# A nanobody against a helix-turn-helix regulator, residue by residue

A phenylalanine sits in a loop of this target, offering a large, greasy ring beside a stretch of charged and polar side chains. The protein is a helix-turn-helix transcriptional regulator from Sphingomonadaceae, and the binder is a 115-residue nanobody. Everything said here about binding, structures and outcomes alike, comes from computational prediction rather than measurement.

Target: MAGRARQLIARNVRALREARRMTQEDLAGEAEVDRSYISEIENAHFSVSADLVEKLADVFGVEIYEMFHPDTAENAKHASLG

Starting nanobody: EVQLVESGGGLVQAGESLRLSCAASGSIGIIEMMGWYRQPPGKQREGVAAIFRLGLIMYAESVKGRFAISKANAKNTVYLQMNSLRPEDTAVYYCKVTVDYRDYWGQGTQVTVSS

Predicted starting complex, target first:
Amino acid sequence: MAGRARQLIARNVRALREARRMTQEDLAGEAEVDRSYISEIENAHFSVSADLVEKLADVFGVEIYEMFHPDTAENAKHASLG
Amino acid sequence: EVQLVESGGGLVQAGESLRLSCAASGSIGIIEMMGWYRQPPGKQREGVAAIFRLGLIMYAESVKGRFAISKANAKNTVYLQMNSLRPEDTAVYYCKVTVDYRDYWGQGTQVTVSS
């Protein structure tokens, strides 16, 4: 089963992406990876390297620690509703 | 539609090797990824290895250095070379291929590793 860090990354990536109204294709383009790779991350199928986590944080404009933070997904959803 | 034919599973002893194959046929558009997933007894299906259209390869940590994924683009076929097999590698192994945003799954092939 997926580890806690993997599940947090999956949830936070999806929430941050959706809050910025990005498709998986949009995020993949910004991060220079395949759309299906973003899909695999968001479904917690594989663990993600620290370098990729940093790259995603840069794309989203957040701190690296926020990618692992348990509140990031909810905070992102509330901000997008505003 | 896309059809997947998996082969190569079986019963082996710890330390031995197996090679799985999965050939995709039918209405093949752009293949976005090809991958192997496994479901150990009593557990949920987990990712084992995937190869993406742009060349990125992912492995589960538990198989790095022992398993190698590869593909033959002309045959629309993905392979999983499984070396140094361990009893905990025992699972039903599934091929997944993503074509035009749709996931296609194989029927699964049993791999059993005895000590």

Numbering runs sequentially along each chain, with no antibody scheme. That phenylalanine is the target's F46, and in the starting model the binder's A50, M58 and framework Y37 gather around it. Next door is a target helix carrying R35, S36, its own Y37 and E40, just after the loop residue D34. The binder lays M33 and F52 against this helix and forms salt bridges from E32 to R35 and from K96 to E40.

Each mutant is built on, and compared with, the best design so far, which we call the parent sequence. All replacements are in the binder.

## F52M/R53N

The predicted effect of F52M/R53N on binding is about neutral. In CDR2, F52 covers the target's D34, S36, Y37 and E40. Methionine reaches all of these but E40, which the binder's M58 now touches, while position 53 only grazes D34 as either arginine or asparagine. A flexible hydrophobic chain seems able to stand in for the ring, at least in this pairing. The parent sequence stays.

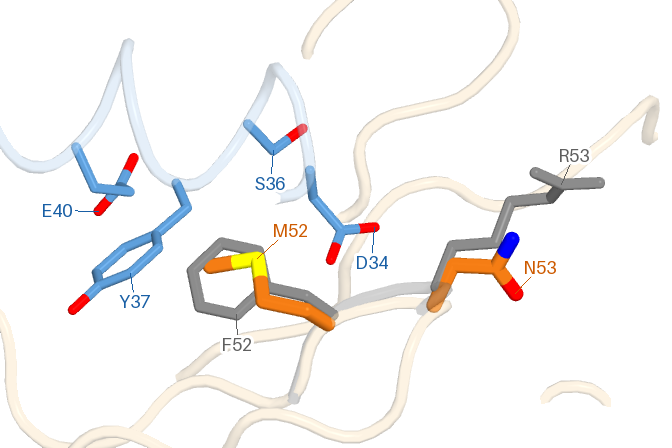
F52M/R53N near target D34, S36, Y37 and E40, with old side chains in gray, new ones in orange and target residues in blue. The close-ups each come from a single predicted structure, whose polar contacts are dashed; the discussion ignores those that don't recur across predictions.

## E32G

For the binder carrying E32G, predicted association with the target is strongly disfavored relative to the parent sequence. E32, in CDR1, forms the salt bridge with the target's R35, and the mutant has no reliable docked model. Glycine removes the charge and loosens the backbone, either of which could explain the loss. Glutamate is kept.

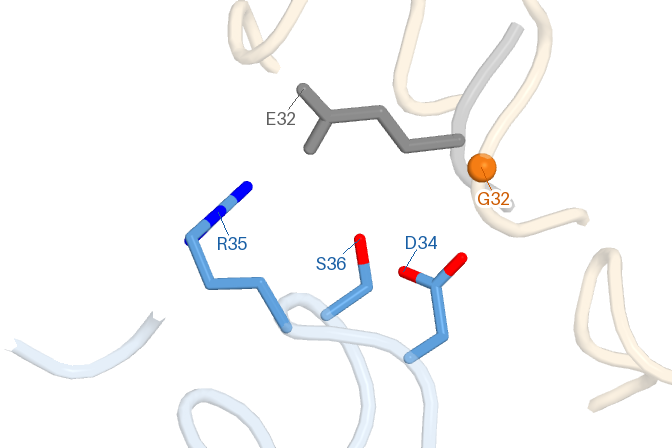
E32G beside target D34, R35 and S36.

## E32D/Y101F

After E32D/Y101F, the predicted affinity is lower. In the parent sequence, E32 pairs with the target's R35, while Y101 in CDR3 lies against R35 and hydrogen bonds to the target's E25. Aspartate has a shorter reach, and phenylalanine lacks the bonding hydroxyl. The mutant cannot be placed with confidence, and either replacement could be responsible. Neither is kept.

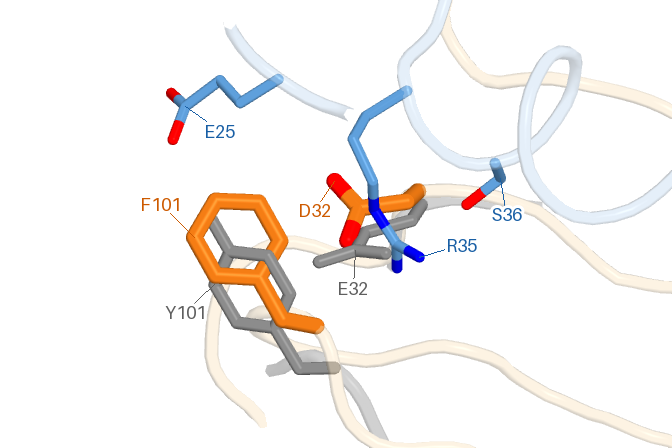
E32D/Y101F with target E25, R35 and S36.

## A50M

With A50M in place, the binder is predicted to fall far short of the parent sequence. The methyl group of A50, in CDR2, rests against the target's F46, and with methionine no convincing complex emerges. The likely reason is space: the ring already has other binder residues around it, and a long side chain could crowd it out. Alanine stays.

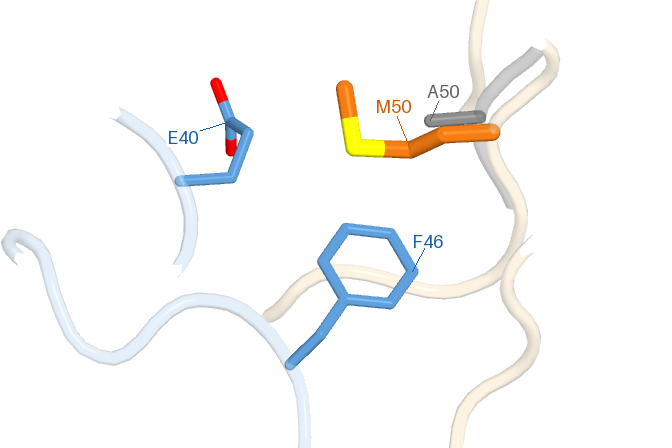
A50M near target E40 and F46.

## L54V

In terms of predicted binding, L54V is a step backward. L54, in CDR2, leans on the target's V33 and D34, and its backbone hydrogen bonds to D34. The valine mutant's position on the target is uncertain. Valine branches at the beta carbon, right beside the backbone, which may disturb the loop shape behind that bond. It is dropped.

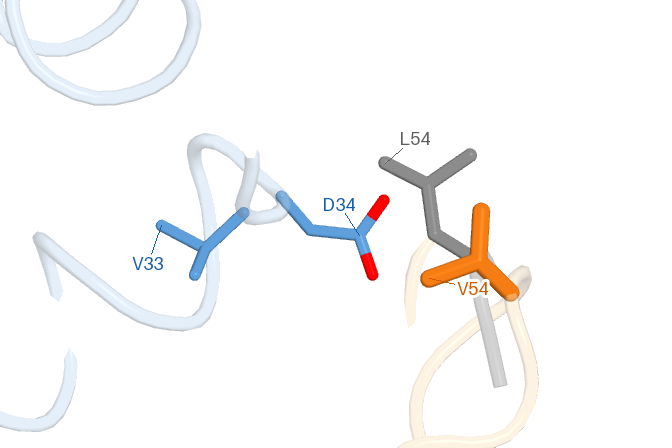
L54V beside target V33 and D34.

## M33Y/L54D

M33Y/L54D sharply impairs predicted binding. M33, in CDR1, normally fits against the target's S36 and E40, while L54 lies against V33 and D34. Tyrosine may be too bulky for the first spot, and aspartate puts a negative charge near the target's D34. With two replacements and no trustworthy pose, the blame cannot be divided. The parent sequence is unchanged.

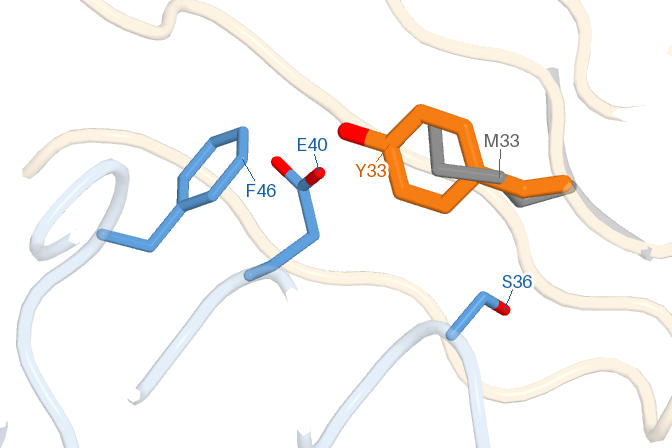
M33Y, laid onto the parent sequence's pose, with target S36, E40 and F46.

## F52W/Y101V

The computed effect of F52W/Y101V on binding is detrimental. Tryptophan enlarges the ring that covers the target's D34, S36, Y37 and E40, and valine can neither make Y101's hydrogen bond to E25 nor easily match its reach along R35. Crowding, lost contact or both could be at work, but the docking is too uncertain to say. Both replacements are set aside.

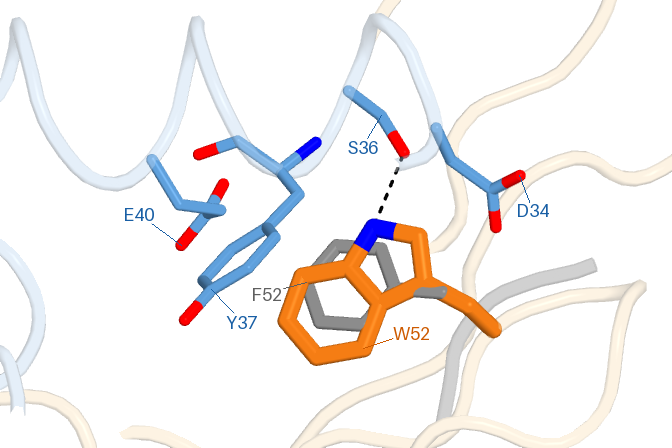
F52W with target D34, S36, Y37 and E40.

## T98D

For the binder carrying T98D, modelled association is on par with the parent sequence. T98, in CDR3, only brushes the target's R35, whereas aspartate forms a salt bridge with it. The binder's R53 also gains a backbone hydrogen bond to the target's D34. Why these add so little is unclear, though R35 already has a partner in the binder's E32, and an extra charge costs something to pull out of water. Threonine stays.

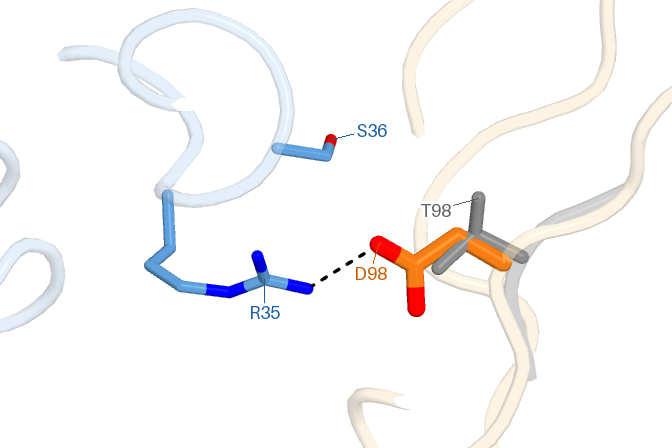
T98D next to target R35 and S36.

## M33L

After M33L, the predicted affinity for the target is higher. Leucine sits against the target's S36 and E40 just as methionine does, so the contacts alone don't explain the gain. It is similar in size but less flexible, and may fill the space with less freedom to lose on binding. This mutant becomes the parent sequence.

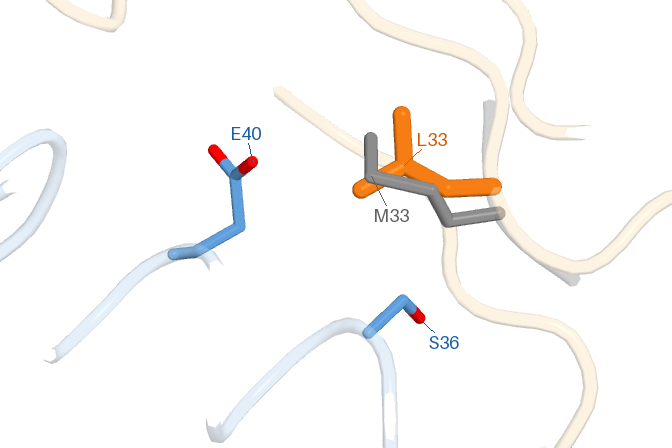
M33L against target S36 and E40.

## Y59N

With Y59N in place, the binder is expected to underperform the parent sequence. Position 59, in CDR2, has only a glancing contact with the target's F46 before and after. That leaves the drop unexplained, although the tyrosine may help support the strand that carries the binder's M58. Y59 is retained.

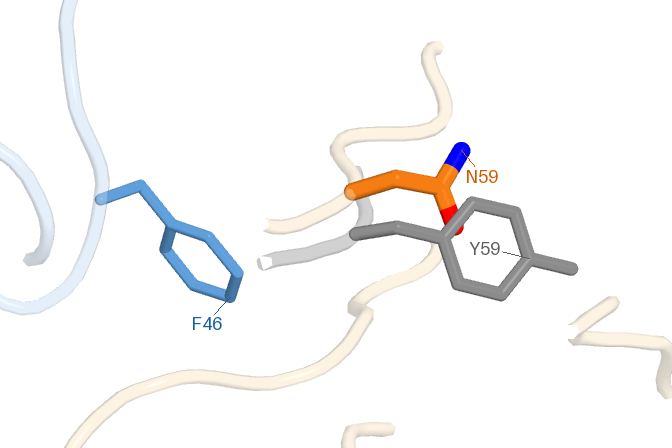
Y59N near target F46.

## R53K/Y101K

In terms of predicted binding, R53K/Y101K is an improvement over the parent sequence. Position 53 keeps its charge and remains at the fringe of the target's D34. At 101, lysine lies along the target's E25 and R35 as tyrosine does, but turns the hydrogen bond to E25 into a salt bridge. That charge pairing is the more visible explanation, though neither replacement is tested alone. Both join M33L in the parent sequence.

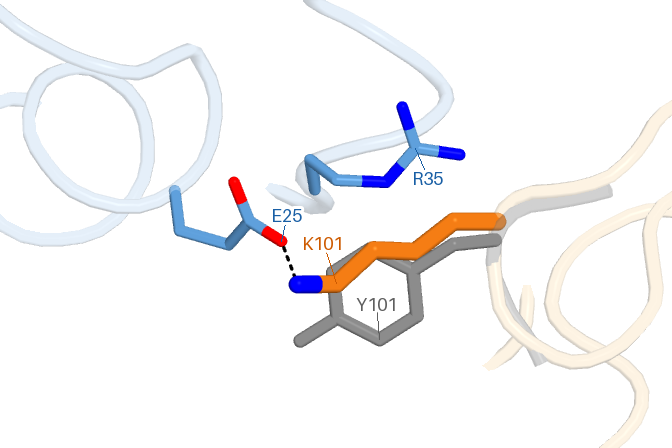
Y101K with target E25 and R35.

## M58W

M58W severely weakens predicted binding. M58, in CDR2, touches both Y37 and F46 of the target, and the tryptophan mutant finds no dependable placement. Methionine can bend to suit two aromatic neighbors, whereas a large, rigid indole probably cannot fit. Methionine stays.

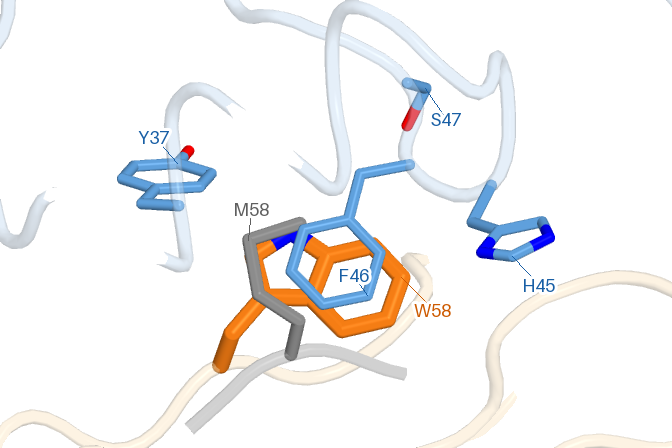
M58W among target Y37, H45, F46 and S47.

## Y59D

The modelled effect of Y59D on binding is unfavorable. Like tyrosine, aspartate hardly reaches the target's F46, so the contacts again offer no explanation. Two small polar residues have now fared worse here, one neutral and one charged, which suggests that losing the ring matters more than the charge. The replacement is discarded.

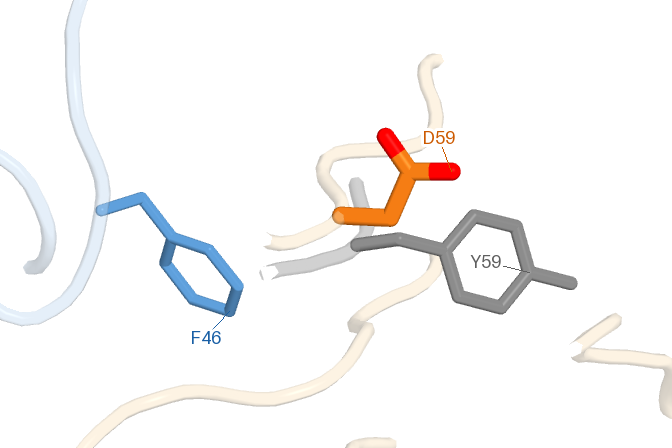
Y59D near target F46.

## L33I

For the binder carrying L33I, computed association is strongly disfavored relative to the parent sequence. Isoleucine still meets the target's S36 and E40, but the neighboring binder residue, E32, loses a backbone hydrogen bond that it makes to S36 in the parent sequence. Leucine and isoleucine are isomers, so shape is the natural suspect. A branch at the beta carbon, which both leucine and methionine lack, may shift the CDR1 backbone. Leucine is kept.

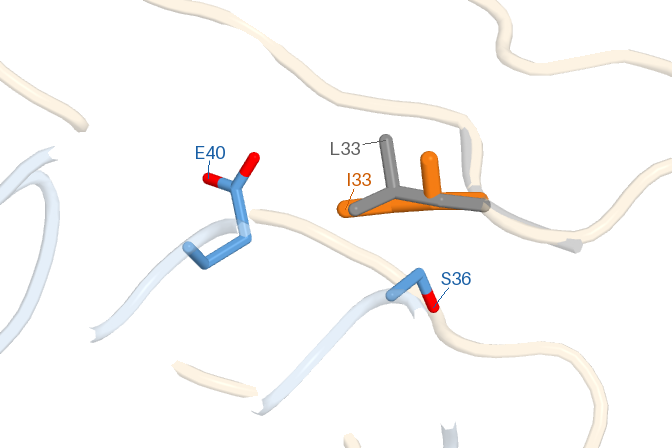
L33I against target S36 and E40.

## L54S

After L54S, the expected affinity is higher. Serine preserves the backbone hydrogen bond to the target's D34 and trades leucine's packing for a second hydrogen bond to that residue. A small hydroxyl plausibly suits a carboxylate better than a hydrocarbon does, and serine avoids valine's beta branch. L54S is carried into the parent sequence.

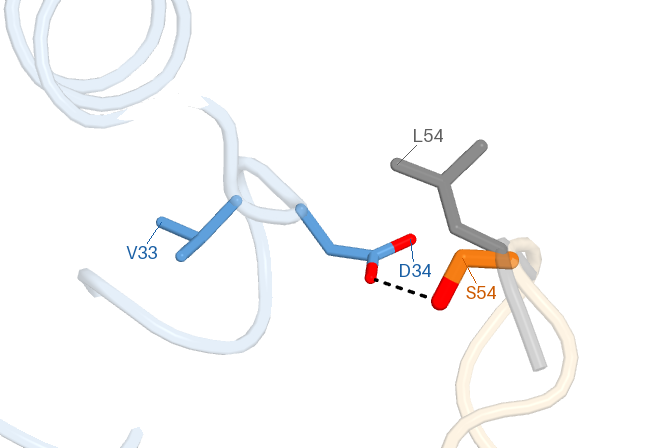
L54S beside target V33 and D34.

## S54T

With S54T in place, the binder is predicted to bind less well than the parent sequence. Threonine keeps both hydrogen bonds to the target's D34 and even adds packing against it, so lost contacts are not the cause. Together with the valine result, this hints that beta branching sits poorly at this point in the loop. Serine stays.

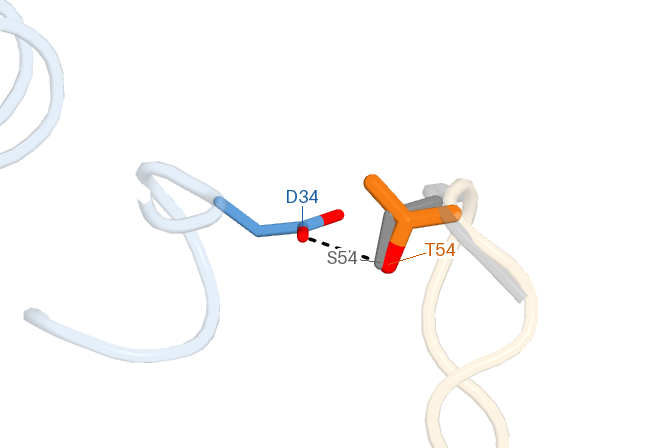
S54T beside target D34.

## The resulting design

The best design is the starting nanobody with M33L/R53K/L54S/Y101K. It is predicted to bind far better than the start, and its interface is modelled with confidence.

Final nanobody: EVQLVESGGGLVQAGESLRLSCAASGSIGIIELMGWYRQPPGKQREGVAAIFKSGLIMYAESVKGRFAISKANAKNTVYLQMNSLRPEDTAVYYCKVTVDKRDYWGQGTQVTVSS

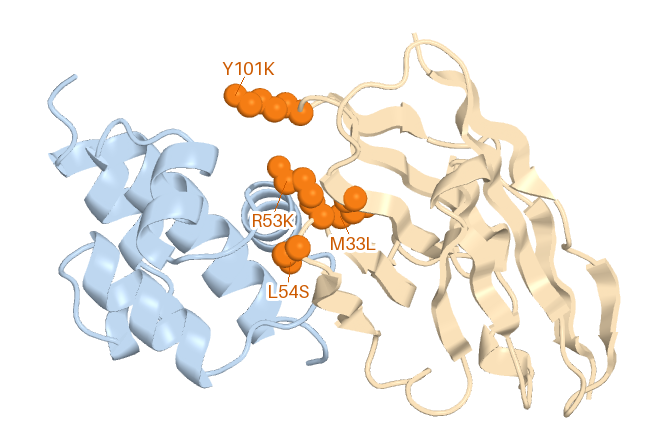
The whole final complex, with the target in pale blue, the binder in pale orange and side chains that differ from the start as orange spheres.

## What this target wants

Around the target's F46 and Y37, the predictions favor a close hydrophobic fit: a small alanine at binder position 50 and a flexible methionine at 58. Along the helix they favor leucine at 33, against S36 and E40, with phenylalanine at 52, where methionine also passes when paired with R53N.

The polar contacts call for complementary partners. The favored design has glutamate at 32 for the target's R35, serine at 54 for D34, and lysine at 101 for E25, the last supported only alongside R53K. Several unvaried binder residues complete the modelled interface. Y37 and K96 hold the target's E40, L56 rests on the target's Y37, and G47 bonds backbone to backbone with H45.

The predictions argue against more bulk at 50 or 58, beta-branched side chains at 33 or 54, glycine at 32, and small polar residues in place of Y59. A second acidic partner for R35, at 98, brings no clear predicted gain. On this surface, a side chain's shape appears to matter at least as much as the contacts it adds.